# Fitting a nanobody to a VapC toxin

An aspartate projects from a helix of a bacterial VapC family toxin, part of a type II toxin-antitoxin system. In the starting model, a nanobody's CDR3 loop meets this residue with both a positive charge and backbone hydrogen bonds. Every structure shown here, and every gain, loss or tie, is a computational estimate rather than a measurement.

Target sequence: MIVLDASAAIDYLVDGGERGDWVRERLPRGAGLAAPHVIDLEVVSGLRRLLACADVTRRQAENGLTDFGELHLTRYPMTIFLDRIWRLRTMLTPYDAAYVALGEALGSPLLTTDARLQAHGHRAAIVAFPG

Starting nanobody: DVQLVESGGGSVQAGGSLRLSCAASGRKISHLTVAWFRQAPGKEREFVVAIRATLDTTSYADSVKGRFTISVDNAKDTVYLQMNSLKPEDTAVYYCAARIGISVREESMDYWGLGTQVTVSS

Modelled complex:
């Protein structure tokens, strides 16, 4: 079981370069992927941003969204984590804290390509793209 | 930047077997979704089978389930299609296609081989 954040999901889906390949080497074979429900909106928002910046074509973004819908991913509601998310508020945005809280609860590492997601004061193992 | 080269096509009698190969270059096959499509004369190209090598999952068209098997050799960057119990309706040009991502829709494929002919005589 691995908690997948939106940055890693987007890079897996659309990045043909170093970040995407790094994620592809670390996706579990047969083990589950998990995320907060908010990942759905974050992926759409991230694809929209990449398209607006011309970092992907429209075709790539639309294929990425279709692929995301086909990705087997166990989604968790965040209501049961609100207290933990609140306690992390001084170190992490609520969006980032949701993934961390899920990782803590599942005892699962959090896979990310966002180097800025590294933080202290929690128990989740962060597996981050090194560059 | 990815090139796909098919091989292994030919003629066989009904009930026979063939093994097709699709060798990839330019990218590790373990990072790709690889699919076989086929086109019979006068028909539209249709999906046969795919492997999502990153996720290690496969999809088969109903018409070939139990007769065809897809496999991958990551060290050789090659996908194999073992075709058993061949029927005359399996006669077609078989195309290897690949992409980064998950969907196996024909329109989502980014790289295509030139195709290899399979002919099954009654």
């Amino acid at each position: 079981m691995i908690v997948l954040d939106a940055s890693a999901a987007i890079d897996y889906l659309v990045d043909g370069g170093e970040r995407g390949d790094w994620v592809r080497e670390r996706l579990p074979r047969g083990a589950g992927l998990a995320a907060p429900h908010v990942i759905d909106l974050e992926v759409v928002s991230g694809l929209r941003r990449l398209l607006a910046c011309a970092d992907v074509t429209r075709r790539q973004a639309e294929n990425g969204l279709t692929d995301f819908g086909e990705l087997h991913l166990t989604r968790y509601p965040m209501t049961i984590f609100l207290d933990r998310i609140w306690r992390l508020r001084t170190m992490l945005t609520p969006y980032d804290a949701a993934y961390v809280a899920l990782g803590e609860a599942l005892g699962s590492p959090l896979l990310t390509t966002d180097a800025r997601l590294q933080a202290h004061g929690h128990r989740a193992a962060i597996v981050a793209f090194p560059g | 930047d990815v090139q796909l080269v098919e091989s292994g096509g030919g003629s066989v009698q009904a009930g026979g077997s063939l093994r097709l190969s699709c060798a990839a270059s330019g990218r590790k096959i373990s990072h790709l979704t690889v699919a076989w499509f086929r086109q019979a004369p006068g028909k539209e190209r249709e999906f046969v089978v795919a492997i999502r090598a990153t996720l290690d999952t496969t999809s088969y068209a109903d018409s070939v389930k139990g007769r065809f098997t897809i496999s991958v050799d990551n060290a050789k960057d090659t996908v194999y299609l073992q075709m058993n119990s061949l029927k005359p309706e399996d006669t077609a040009v078989y195309y290897c296609a690949a992409r980064i991502g998950i969907s196996v829709r024909e329109e989502s494929m980014d790289y295509w081989g030139l195709g290899t002919q399979v002919t099954v005589s009654s």

Numbering runs sequentially along each chain and follows no antibody scheme. The aspartate is target D67, which shares a helical stretch with R59, N63, T66 and E70. Elsewhere on the target, D21, R24 and E25 face the binder's CDR1, while CDR2 lies near target R24 and R29. Each variant is built on the incumbent, the best design so far, and compared with it.

## CDR3 along the D67 helix

The first variant, R99T+G101D, ranks far worse than the start. Binder R99 forms a salt bridge with target D67, and G101 lies just within reach of target Y12 and D67. With both replaced, no reliable pose emerges. Removing a positive charge and adding a negative one beside an aspartate plausibly causes repulsion, but this pair cannot show which replacement matters more.

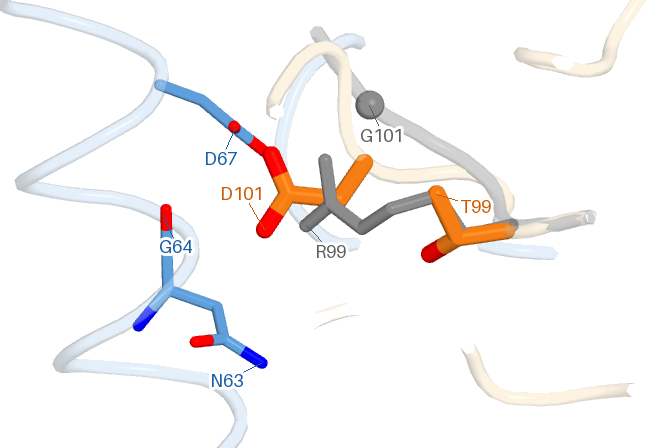
R99T+G101D laid onto the earlier pose near target N63, G64 and D67, with old side chains gray, new ones orange and target residues blue. The close-ups each come from a single predicted structure, whose polar contacts are dashed; the discussion ignores those that don't recur across predictions.

I102L lowers predicted affinity. Binder I102 packs against target Y12, D67 and L71, and its backbone hydrogen-bonds to D67. Leucine keeps all of this and adds target E70, which also gains a salt bridge from binder R52. These contacts do not explain the decline, and the starting design stays.

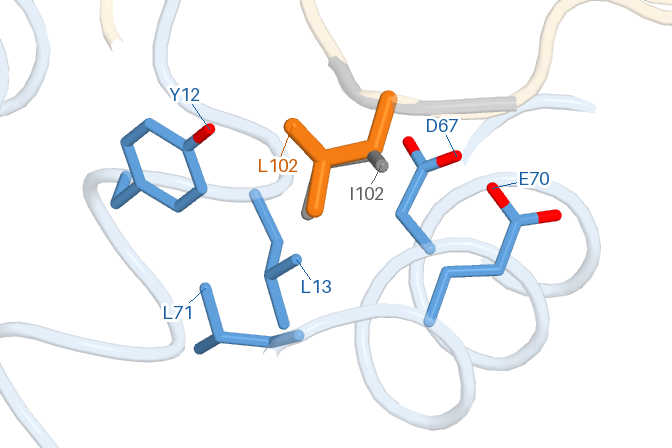
I102L among target Y12, L13, D67, E70 and L71.

M109F outperforms the start in silico. Binder M109 makes a backbone hydrogen bond to target R59, whereas phenylalanine only grazes that residue. Further along the interface, binder I100 now packs against target R24. The benefit may therefore be indirect, with the ring changing how CDR3 settles. This variant becomes the incumbent.

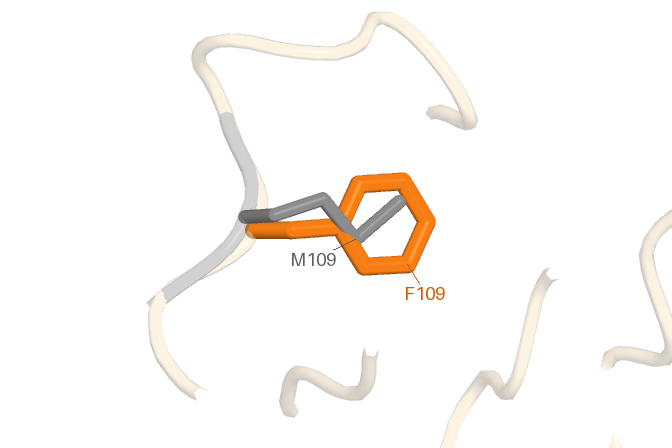
M109F, with no target residue close enough to be drawn.

With I102V, the design ranks worse. In the incumbent, binder I102 rests against target Y12, L13, D67 and L71. The shorter valine keeps Y12, D67 and the backbone hydrogen bond, but exchanges the two leucines for E70. Since leucine also falls short here, the site seems to prefer isoleucine's particular combination of length and branching.

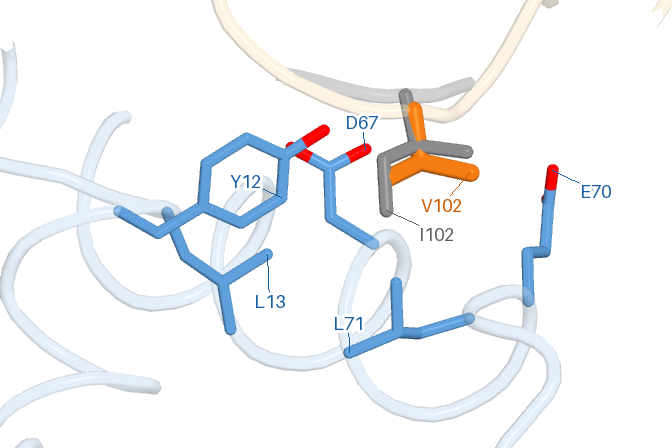
I102V beside target Y12, L13, D67, E70 and L71.

## CDR1 and CDR3 between the helices

The calculation strongly disfavors H31R+S108Q. In CDR1, binder H31 lies against target D21, R24 and E25 and hydrogen-bonds to both acids. In CDR3, S108 only brushes target R59 and N63. The variant cannot be placed on the target with confidence. Arginine might seem suited to the acids, but it is longer than histidine and would bring its charge close to target R24. That is only a possible cause, because glutamine arrives with it.

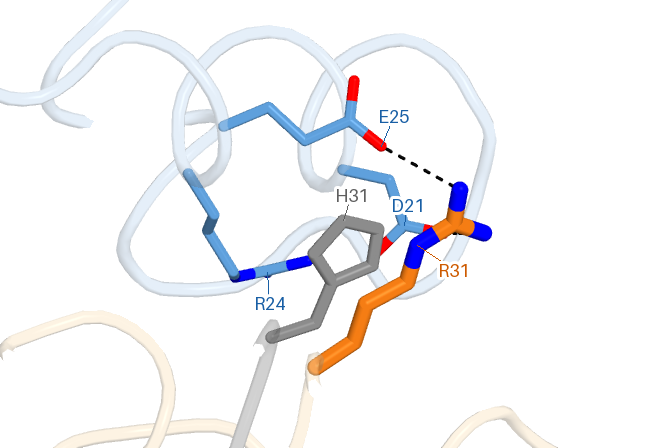
H31R facing target D21, R24 and E25.

G101D alone ranks far worse. Binder G101 sits at the edge of contact with target Y12, L13 and D67, and with aspartate there the pose becomes uncertain. This replacement is thus damaging even with R99 intact, and could account for the first variant's result. Glycine may be needed because it takes little room or permits an unusual backbone bend, and a charge clash with D67 could add to the cost.

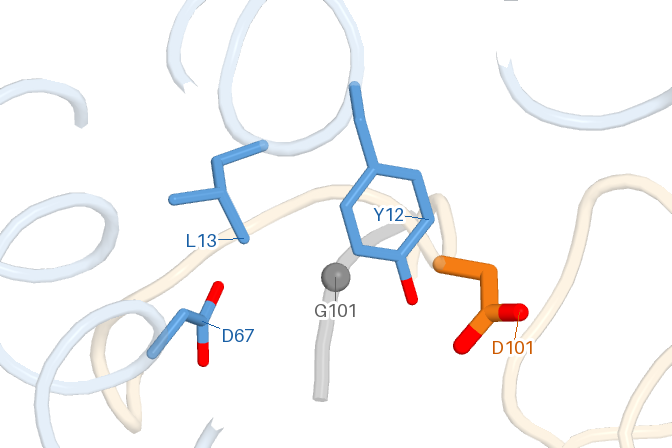
G101D laid onto the earlier pose, near target Y12, L13 and D67.

Predicted affinity is much lower with I100V. Both isoleucine and valine pack against target R24, and the only contact lost is between binder I102 and target L13. So small a shift does not readily explain so large a drop. Perhaps the extra carbon helps fill the space beside the arginine's hydrocarbon stem or supports the loop.

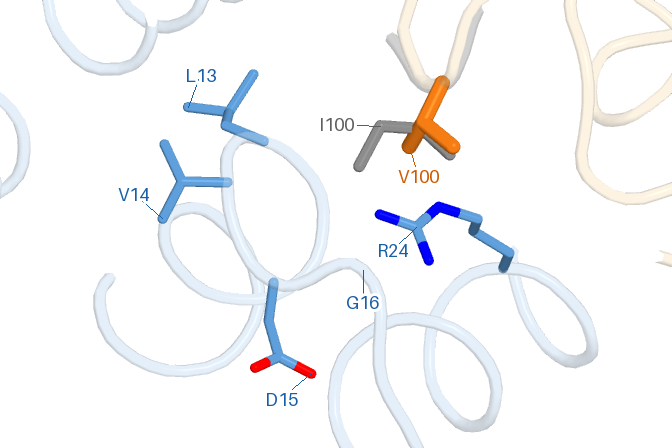
I100V near target L13, V14, D15, G16 and R24.

## The binder loops around R24, E25 and R29

L55M+D56E, in CDR2, underperforms in silico. Binder L55 lightly touches target Y12, L27, R29, G30 and L71, and methionine retains only the faint L71 contact. Glutamate reaches further than D56, packing against target R29 and forming a salt bridge with it, while binder R52 pairs with target E70. Meanwhile, binder I100 loses target R24 and binder I102 loses target L13. The new salt bridges may not make up for looser CDR3 packing, though neither replacement can be blamed separately.

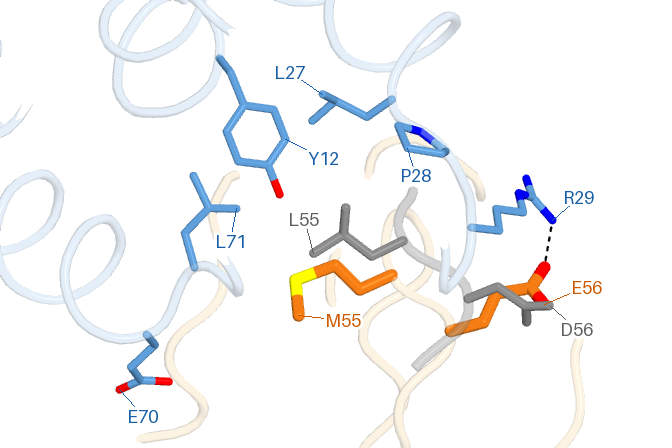
L55M+D56E near target Y12, L27, R29, E70 and L71.

K28T ranks worse than the incumbent. Binder K28 forms a salt bridge with target E25, while the short, neutral threonine makes no lasting contact. Binder I102 again slips away from target L13. The simplest reading is that E25 suits a long, positive partner.

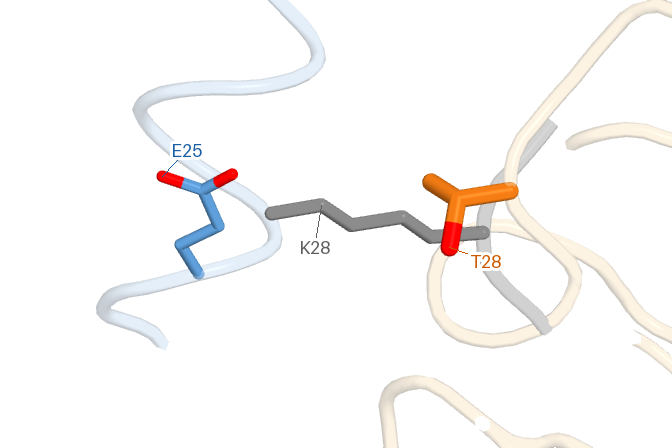
K28T opposite target E25.

T54R is heavily disfavored by the calculation. Binder T54 nestles against target Y12, R24 and L27. Arginine gives up that packing, lying instead along target E25 and hydrogen-bonding to the backbone of R24, E25 and L27. The contact between binder I102 and target L13 also goes. A compact side chain appears to fit this spot better than a long one, whatever hydrogen bonds the long one finds.

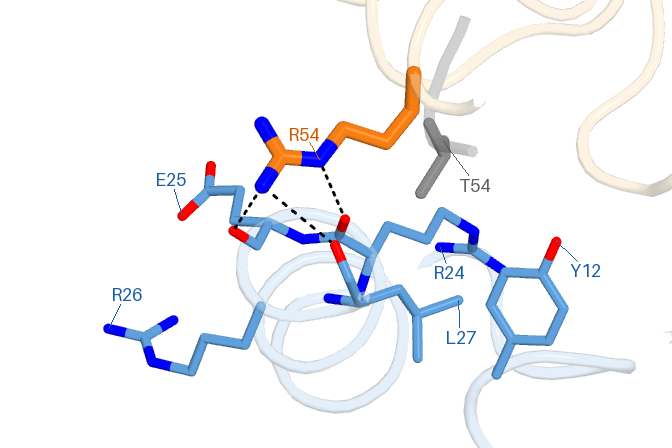
T54R beside target Y12, R24, E25, R26 and L27.

For G101R+S108Q, predicted affinity is far lower. Binder G101 and S108 make only marginal contacts in the incumbent, yet replacing them leaves no trustworthy pose. Position 101 has now fared badly with either charge, which is consistent with a need for glycine's small size or flexibility. Glutamine is never tested alone at 108, so its share remains unknown.

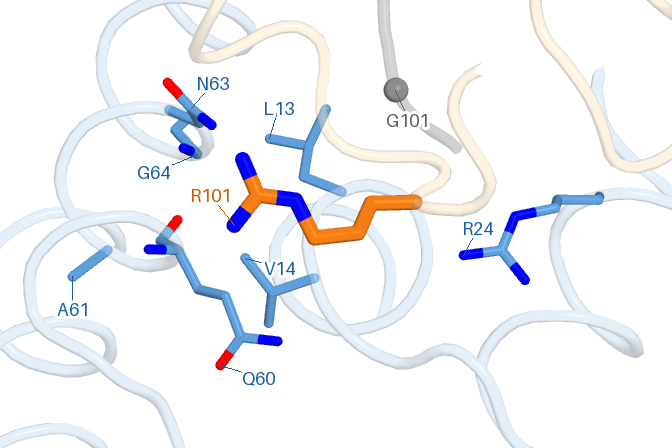
G101R laid onto the earlier pose, with target L13, V14, R24, Q60, N63 and G64 nearby.

R27Y underperforms in silico. Binder R27 forms a salt bridge with target D21 and both packs against target G16 and hydrogen-bonds to its backbone, despite the like charge of target R24 nearby. Tyrosine removes that repulsion, packs on D21 and hydrogen-bonds to D21 and R24. However, the salt bridge and G16 contacts disappear, as does binder I100's packing on R24. Arginine's interactions seem to outweigh its awkward neighbor.

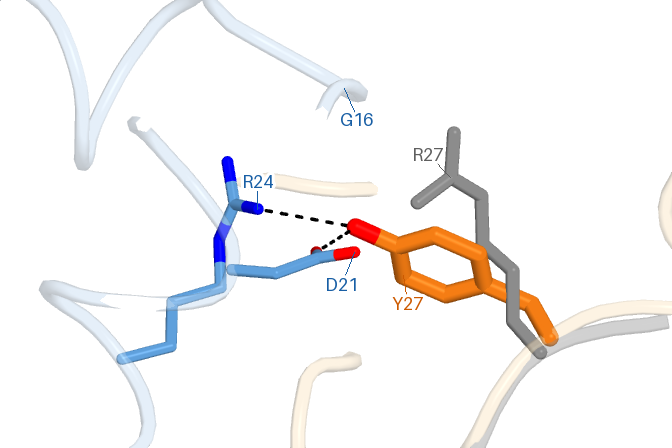
R27Y near target G16, D21 and R24.

## CDR2 and CDR3 from Y12 to T66

A53N+I100L ranks better. Binder A53 only skims target R29, and asparagine holds no steady contact. Leucine at 100 packs against target R24, as isoleucine does. Binder T54 gains a hydrogen bond to target Y12 while releasing target L27, and binder I102 loses target L13, so that last contact is evidently dispensable. Leucine preserves the bulk that valine lacks, but the gain cannot be assigned to either replacement. Both pass into the new incumbent, alongside M109F.

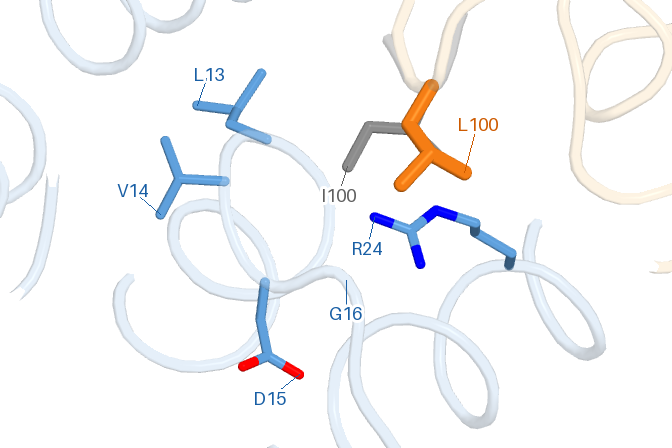
I100L near target L13, V14, D15, G16 and R24.

Predicted affinity is higher with S108M. Binder S108 is barely in touch with target R59 and N63, whereas methionine packs against N63 and T66. Its long, flexible, nonpolar side chain probably covers helix surface that serine cannot reach. This replacement is carried forward.

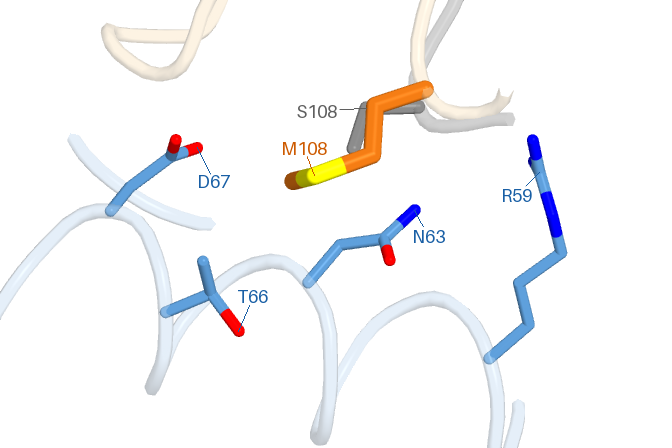
S108M alongside target R59, N63, T66 and D67.

R99P+I102L ranks far worse. In the incumbent, binder R99 pairs with target D67, and binder I102 packs against target Y12, D67, E70 and L71. The variant yields no dependable pose. I102L alone kept its pose in an earlier background, which casts suspicion on proline, a residue that removes the charge and constrains the backbone. The pair does not isolate that effect.

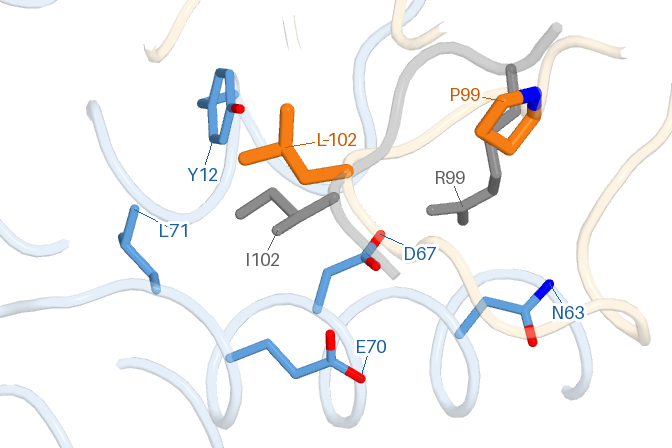
R99P+I102L laid onto the earlier pose, near target Y12, N63, D67, E70 and L71.

## The assembled interface

The best design overall carries A53N+I100L+S108M+M109F. It ranks far better than the start, and its interface is predicted with confidence.

Final nanobody: DVQLVESGGGSVQAGGSLRLSCAASGRKISHLTVAWFRQAPGKEREFVVAIRNTLDTTSYADSVKGRFTISVDNAKDTVYLQMNSLKPEDTAVYYCAARLGISVREEMFDYWGLGTQVTVSS

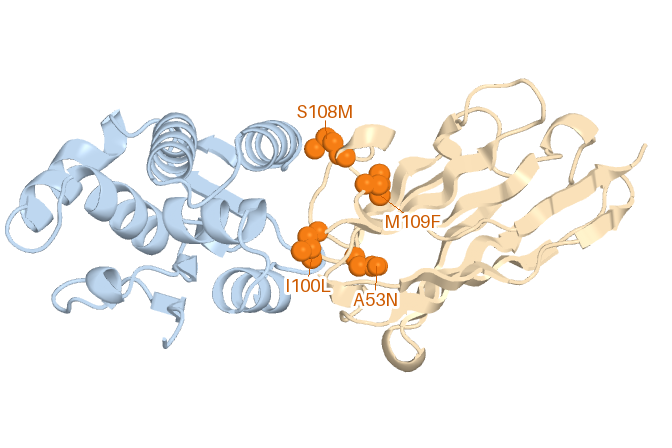
The final complex, with the target pale blue, the binder pale orange and side chains that differ from the start shown as orange spheres.

Along the target's D67 helix, the predictions favor a CDR3 that combines polar anchors with well-fitted nonpolar side chains. Binder R99 pairs with target D67, and binder D110 with target R59. The backbones of binder I102 and S103 bond to D67, and that of E107 to R59, while S103 also bonds to target E70. Isoleucine is preferred at 102, against target Y12 and L71, and methionine at 108, against target N63 and T66. Phenylalanine is favored at 109 despite little direct contact.

Around target R24, the predictions favor leucine or isoleucine at binder position 100 and a compact threonine at 54, which also meets target Y12. The target's D21 and E25 suit the positive charges of binder R27 and K28, with H31 lying against both acids.

The calculation discourages charged side chains in place of binder G101, valine at 100, leucine or valine at 102, arginine at 54 and the loss of either positive charge at 27 or 28. R99 and H31 are prudent to keep, although each is replaced only in combination. An added salt bridge or hydrogen bond is not enough to raise predicted affinity here, since several variants gain one and still rank worse.